User: The target is a DUF2383 domain-containing protein from Gammaproteobacteria.

Target sequence: MKTRQAADNPMRFEQVKEVLEHVIDYHRELAAEYRKLAKQAHDGRVRMLLIYLADHEDRMRTGLERYQSGDHRSVLNTWMQNAPDLGHPKILEELKGCLCCTSVEEVLELAEKIHDTLTDMYRTLASHAAIADERLLFESLADRQLAENRRLSRDAARLDMY

Starting nanobody binder, numbered sequentially along the chain: QVQLVETGGGLVQAGGSLRLSCVASGGTFSIIAMGWFRQAPGKERDFVAGIVWSDGDTYYQDSVKGRFTISRDNAKNTVYLQMNSLKPEDTAVYYCKAMARDLGPSDDTSFVWGRGTLVTVSS

Predicted starting complex, target first:
Amino acid sequence: MKTRQAADNPMRFEQVKEVLEHVIDYHRELAAEYRKLAKQAHDGRVRMLLIYLADHEDRMRTGLERYQSGDHRSVLNTWMQNAPDLGHPKILEELKGCLCCTSVEEVLELAEKIHDTLTDMYRTLASHAAIADERLLFESLADRQLAENRRLSRDAARLDMY
Amino acid sequence: QVQLVETGGGLVQAGGSLRLSCVASGGTFSIIAMGWFRQAPGKERDFVAGIVWSDGDTYYQDSVKGRFTISRDNAKNTVYLQMNSLKPEDTAVYYCKAMARDLGPSDDTSFVWGRGTLVTVSS
């Protein structure tokens, strides 16, 4: 049910699977916003970068969905106290009102900020992990996110070479 | 490795029409987006038209709206540019560009240009 996610802030206990569901929703919303911005973009390079970013967010989401459907019940059912609230409003509102979406550099800066925030969140979750398998999960997610950030920097340079 | 091959360029009189085609091939991939760019002599390469593969949304440079139509054939991994009411200022080398995801082990995204096809519009 929704009672732990929606209303009960003073004593927040979330299972790992619920934290991953929040991250999945976050990736879904990011992809949707990037596609909306791409429809509005005037510069073809900016549009292509936004479409690339939407696809990237979908790949990250699909990877997490695949993990949740796998045989990982012991990790997924682990309870976490004080799990960070990813809450979409601040960073997503920066994206929705993006005054900087007129250049490739400005979009990259926002995307990097979003990706760094997620990497830091995973590291924090790993540091609070109750069991080794939980720690390994979040460490691997942080490493994956960092590797994708490096891939973005490389691929963005190739977008500018048209 | 994805490769792009453009066809359909040539010489045409002003007011005429041409249809460009671009086929993506090589390996196992899914297309994220494709588009057309052009480069006139002494000028920068400029966006002409693009299409997002997942939903078919199309985008055009203002100067070609109403004259050019981009379309796709998903089964053939092919994008087309129908160019009508051609003007001498449309003279350029036309390049196809694709953003594609490798479905192999790398799961990498590639940005690929074709080698170009020349369109000459005589007055």

Expert: Every structure and binding effect here is a computer prediction, not a measurement.

User: The first mutant changes the binder's isoleucine 32 to glutamate, threonine 109 to isoleucine and phenylalanine 111 to glutamine. In CDR1, Ile32 touches target Asp55. In CDR3, Thr109 and Phe111 meet target Tyr52 and Arg158, with Phe111 also reaching Asp155 and Leu159. Does this enhance binding?

Expert: No, predicted binding falls sharply, and no reliable pose emerges. Putting an acid beside target Asp55 and losing an aromatic ring could both contribute.

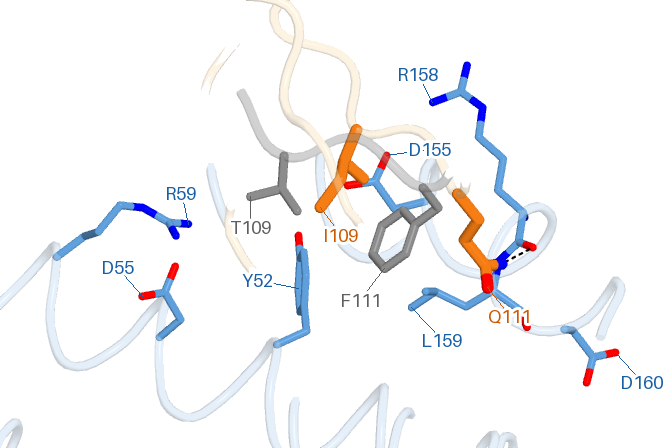
Binder Gln111 and Ile109 near target Tyr52, Arg158 and Leu159, with old side chains gray, new ones orange and target residues blue. Throughout, dashed lines are the polar contacts of just the one model drawn; the text follows the consensus of the predictions, so the two can differ.

User: Is the binder improved by isoleucine 32 to serine, valine 52 to phenylalanine and serine 106 to threonine? Ile32 meets target Asp55, Val52 in CDR2 rests against target Ile51, and Ser106 in CDR3 grazes target Arg151.

Expert: It appears not; predicted binding is much worse, with no dependable pose. Phenylalanine may be too bulky for valine's place, though no edit is isolated.

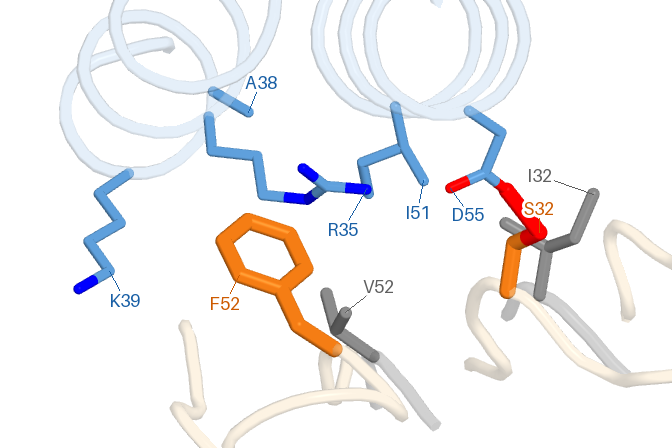
Binder Phe52 and Ser32 near target Ile51 and Asp55.

User: Rate aspartate 57 to glutamate, aspartate 107 to arginine and aspartate 108 to serine. Asp57 in CDR2 forms a salt bridge with target Lys39. In CDR3, Asp107 brushes target Arg59 and Arg151, and Asp108 pairs with target Arg154.

Expert: Harmful, most likely: modelled binding drops and the placement becomes uncertain. A new arginine may be repelled by this arginine-rich surface.

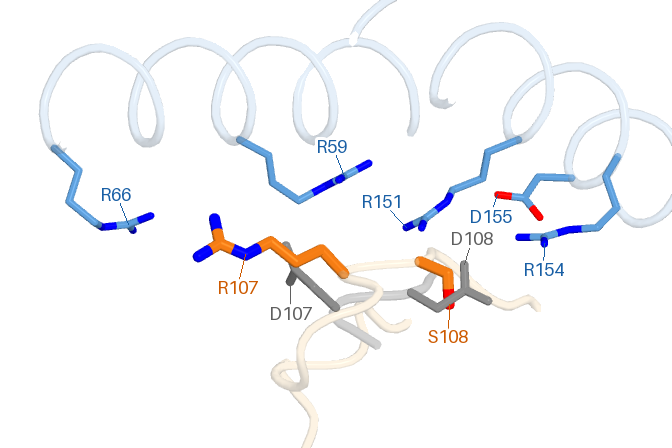
Binder Arg107 and Ser108, laid onto the earlier pose, near target Arg59, Arg151 and Arg154.

User: How does methionine 99 to tyrosine, aspartate 108 to tryptophan and threonine 109 to tryptophan rank against the parent sequence? Met99 in CDR3 contacts target Met48 and Tyr52, Asp108 bridges to target Arg154, and Thr109 meets target Tyr52 and Arg158.

Expert: Far below it in predicted binding, without a trustworthy pose. So many large rings may crowd the loop.

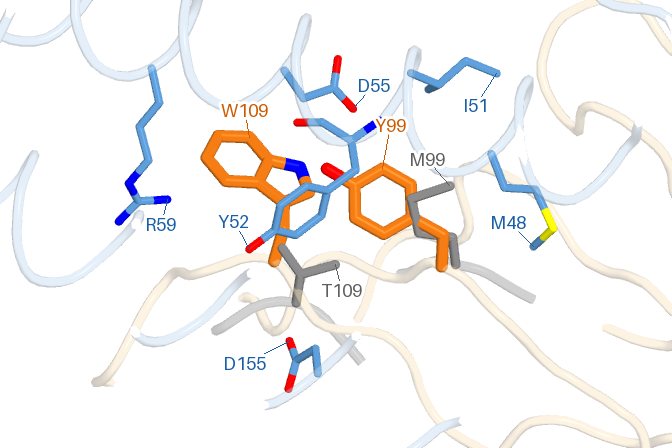
Binder Trp109 and Tyr99 near target Met48, Ile51 and Tyr52.

User: Would aspartate 57 to glycine, removing the salt bridge to target Lys39, make a stronger or weaker binder?

Expert: Stronger, by prediction, so this becomes the parent sequence. Gly57 makes no lasting contact, while binder Ser106 gains a backbone hydrogen bond to target Arg151. The contacts hardly explain the gain; perhaps glycine lets CDR2 turn more comfortably.

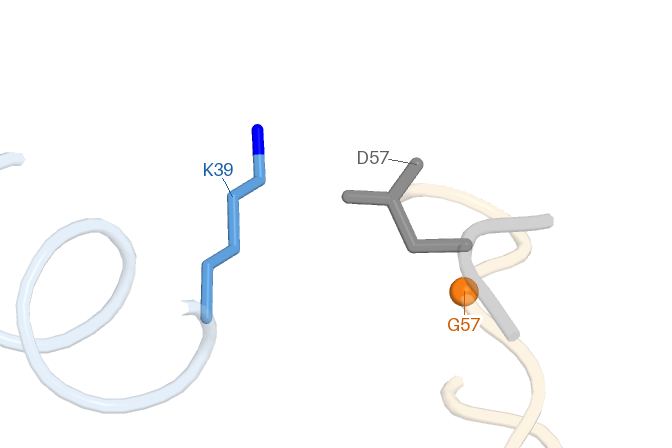
Binder Gly57 near target Lys39.

User: Do serine 54 to methionine, aspartate 55 to leucine and aspartate 107 to tyrosine enhance binding? In CDR2, Ser54 skims target Arg35 and Asp55 skims target Lys39. Asp107 now forms salt bridges with target Arg59 and Arg144.

Expert: No, computed binding is greatly reduced, and no clear pose remains. Removing acids that face positive residues is a plausible cause.

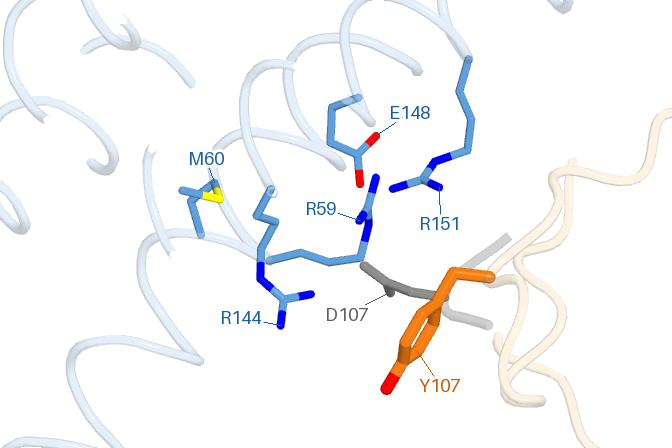
Binder Tyr107 near target Arg59, Arg144 and Arg151.

User: Is the binder improved by aspartate 102 to serine and phenylalanine 111 to tyrosine? Asp102 in CDR3 has no persistent contact, while Phe111 lies against target Asp155, Arg158 and Leu159.

Expert: It appears not; predicted binding worsens greatly, and the pose is unreliable. The added hydroxyl may fit poorly, or Asp102 may support the loop's shape.

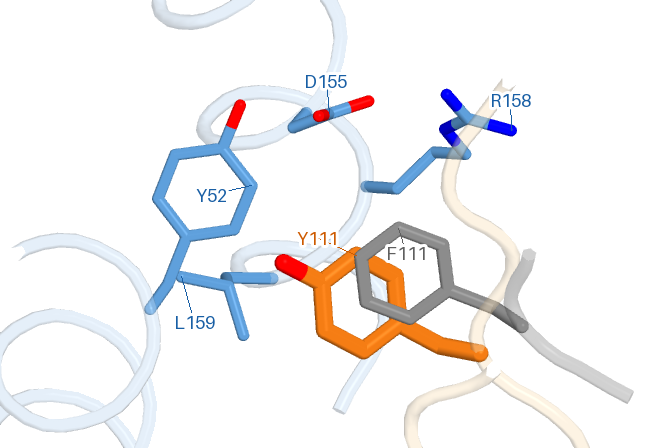
Binder Tyr111 near target Asp155, Arg158 and Leu159.

User: Rate aspartate 108 to histidine with phenylalanine 111 to tryptophan. Asp108 pairs with target Arg154 but sits near the like-charged target Asp155, and Phe111 covers target Asp155, Arg158 and Leu159.

Expert: Harmful, most likely, as predicted binding declines. His108 only brushes target Arg151 and Arg154, and binder Ser106 loses its hydrogen bond. Trp111 keeps target Leu159 but trades its other partners for Met48 and Tyr52, suggesting the larger ring seats differently.

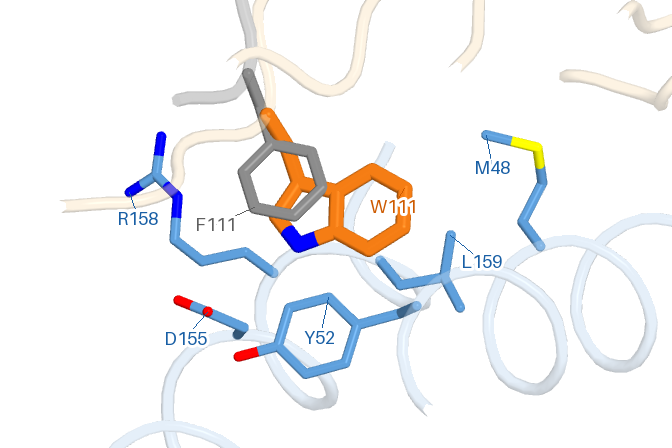
Binder Trp111 near target Met48, Tyr52 and Leu159.

User: How does aspartate 55 to isoleucine rank against the parent sequence? This binder aspartate only just reaches target Lys39.

Expert: Far below it in the prediction, with no convincing pose. So light a contact does not explain that, but the acid may suit the nearby target Arg35 and Lys39, or stabilize the CDR2 turn.

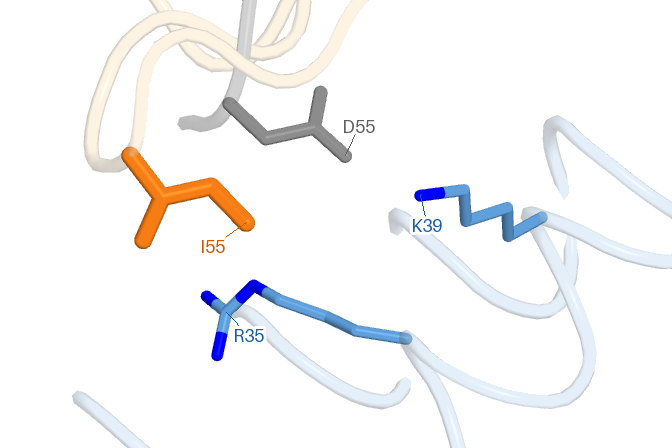
Binder Ile55 near target Arg35 and Lys39.

User: Would valine 52 to arginine with phenylalanine 111 to leucine give a stronger or weaker binder? Val52 touches target Ile51, and Phe111 meets target Asp155, Arg158 and Leu159.

Expert: Much weaker, computationally, with no settled pose. Arginine brings bulk and charge to a hydrophobic contact, and leucine lacks a flat ring; either could be responsible.

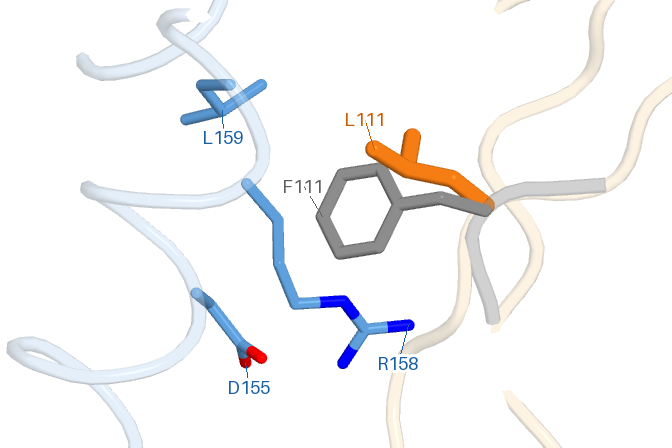
Binder Leu111, laid onto the earlier pose, near target Asp155, Arg158 and Leu159.

User: Do alanine 33 to phenylalanine, aspartate 108 to methionine and threonine 109 to valine enhance binding? Ala33 in CDR1 grazes target Met48, Asp108 bridges to target Arg154 beside Asp155, and Thr109 touches target Tyr52.

Expert: Yes, predicted binding rises, and this is the new parent sequence. Phe33 covers target Met48 and Ile51, Met108 lies along target Arg154 and Arg158, and Val109 meets target Tyr52 and Asp155. Binder Asp55 gains a salt bridge to target Arg35, and binder Thr58 a backbone hydrogen bond to target Lys39, although backbone bonds to target Arg151 disappear. Fuller hydrophobic packing probably helps, but the edits share the credit.

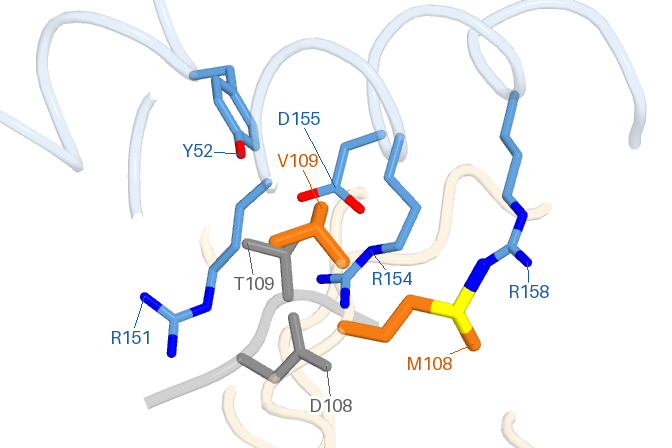
Binder Val109 and Met108 near target Tyr52, Arg154, Asp155 and Arg158.

User: Is the binder improved by aspartate 55 to serine and methionine 108 to leucine? Asp55 pairs with target Arg35, and Met108 rests on target Arg154 and Arg158.

Expert: It appears not; modelled binding worsens. Leu108 keeps the same partners, whereas Ser55 holds no regular contact. The lost salt bridge is the likelier cause, though binder Ser106 also loses a backbone bond to target Arg154.

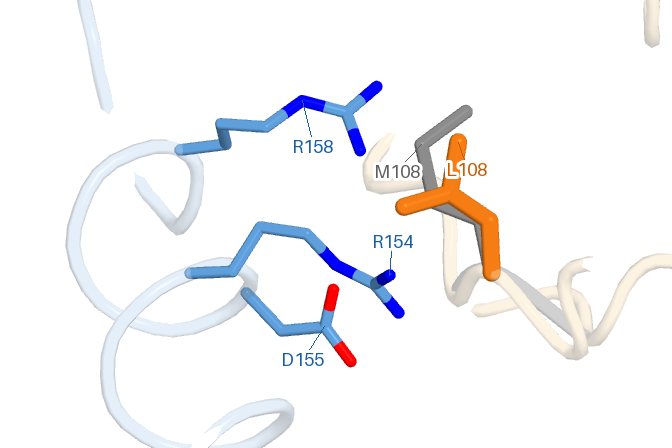
Binder Leu108 near target Arg154, Asp155 and Arg158.

User: Rate tyrosine 59 to arginine with serine 106 to asparagine. Tyr59 in CDR2 spreads across target Ala38, Lys39, Arg47 and Ile51, and Ser106 makes a backbone hydrogen bond to target Arg154.

Expert: Very harmful, most likely, by prediction. Asn106 preserves its bond. Binder Arg59 bonds to the backbone of target Lys39 but sits against the positive target Arg47, and binder Phe47, Thr58 and Lys97 lose contacts. Repulsion and the missing ring probably account for the drop.

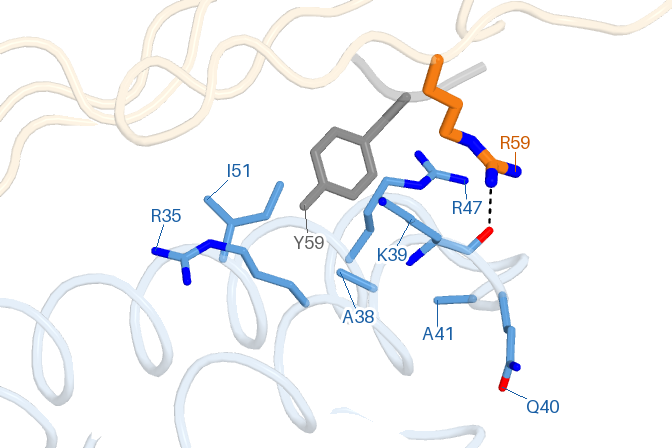
Binder Arg59 near target Ala38, Lys39, Arg47 and Ile51.

User: How does phenylalanine 33 to valine, methionine 99 to leucine and valine 109 to threonine rank against the parent sequence? Phe33 and Met99 both touch target Met48 and Ile51, Met99 also reaches target Tyr52, and Val109 meets target Tyr52 and Asp155.

Expert: Far below it in computed binding. Val33 keeps its partners, but Leu99 retains only target Tyr52, and Thr109 just skims target Asp155. The binder shifts, breaking CDR2's bonds to target Arg35 and Lys39. Thinner hydrophobic packing may let it slide.

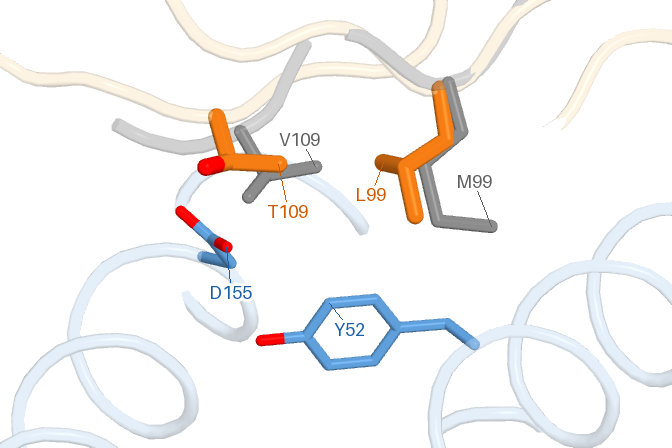
Binder Thr109 and Leu99 near target Tyr52 and Asp155, with the old binder laid onto the new pose.

User: Would methionine 108 to phenylalanine make a stronger or weaker binder? Met108 lies along target Arg154 and Arg158.

Expert: Neither; predicted binding is comparable, so the parent sequence stays. Phe108 touches only target Arg154, and binder Ser106 and Asp107 lose backbone bonds to that arginine. These contacts seem to matter little.

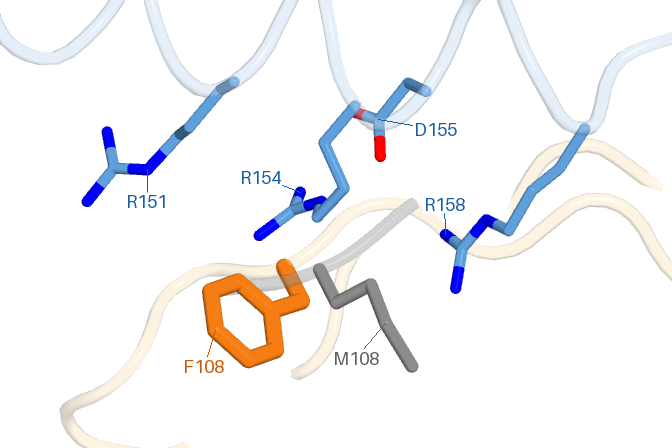
Binder Phe108 near target Arg154 and Arg158.

User: Do threonine 58 to isoleucine, lysine 97 to serine and phenylalanine 111 to histidine enhance binding? Thr58 makes a backbone bond to target Lys39, Lys97 in CDR3 touches target Met48, and Phe111 meets target Arg158 and Leu159.

Expert: No, predicted binding is essentially unaltered, and the edits are not kept. Ile58 preserves the backbone bond, Ser97 loses contact, and His111 meets target Met48, Leu159 and Tyr162. Binder Ser110 gains a hydrogen bond to target Arg158. Histidine's compact ring may stand in for phenylalanine, or gains and losses may cancel.

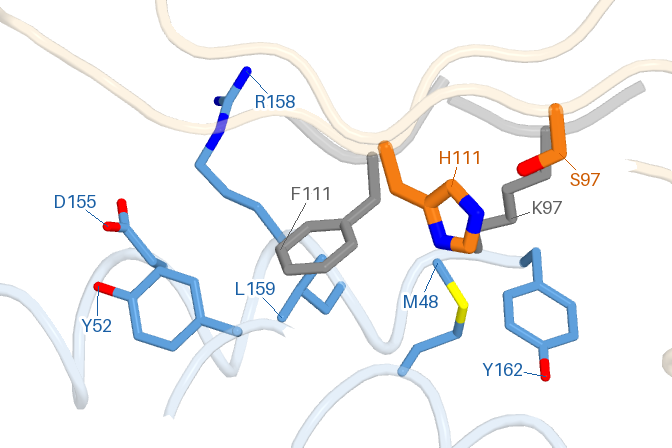
Binder His111 and Ser97 near target Met48, Leu159 and Tyr162.

User: Is the binder improved by methionine 99 to isoleucine and methionine 108 to serine? Met99 contacts target Met48, Ile51 and Tyr52, and Met108 contacts target Arg154 and Arg158.

Expert: It appears so; predicted binding strengthens, and both edits are kept. Ile99 holds target Met48 and Ile51, while Ser108 only brushes its target neighbours. The binder's framework residues Phe37 and Phe47 now reach target Met48, and Val109 gains a backbone bond to target Arg158. The more compact side chains may let the binder settle closer, though neither is tested alone.

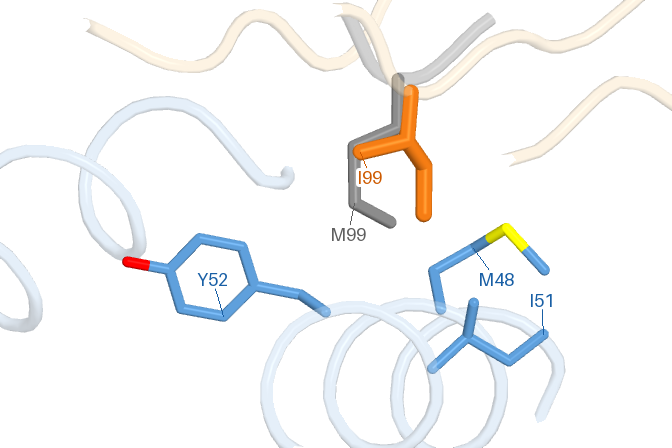
Binder Ile99 near target Met48, Ile51 and Tyr52.

User: Which design is best overall, and what does this target want?

Expert: That last mutant, carrying Phe33, Gly57, Ile99, Ser108 and Val109, is predicted to bind far better than the start.

Final sequence: QVQLVETGGGLVQAGGSLRLSCVASGGTFSIIFMGWFRQAPGKERDFVAGIVWSDGGTYYQDSVKGRFTISRDNAKNTVYLQMNSLKPEDTAVYYCKAIARDLGPSDSVSFVWGRGTLVTVSS

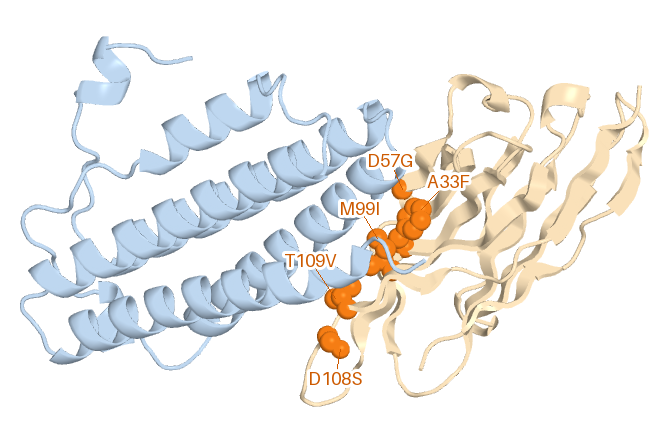
The whole final complex, with the target pale blue, the binder pale orange and side chains that differ from the start as orange spheres.

The predictions favor hydrophobic cover over the target's helical Met48, Ile51, Tyr52 and Leu159, supplied by binder Phe33, Phe37, Phe47, Ile99, Val109 and Phe111. Binder Tyr59 extends that cover to target Ala38 and Lys39, and framework Trp113 meets target Tyr162.

Around this core, they favor acids at binder positions 55 and 107, facing target Arg35 and Arg59, while binder Arg101 pairs with target Asp55. Not every salt bridge is needed: glycine is preferred at binder position 57, and position 108 accepts serine, methionine or phenylalanine.

They argue against replacing binder Asp55 and, less firmly because the edits came in groups, against arginine at binder positions 52, 59 or 107, large rings at 52, 99 or 109, and exchanging Phe111, where only a mutant with histidine holds level.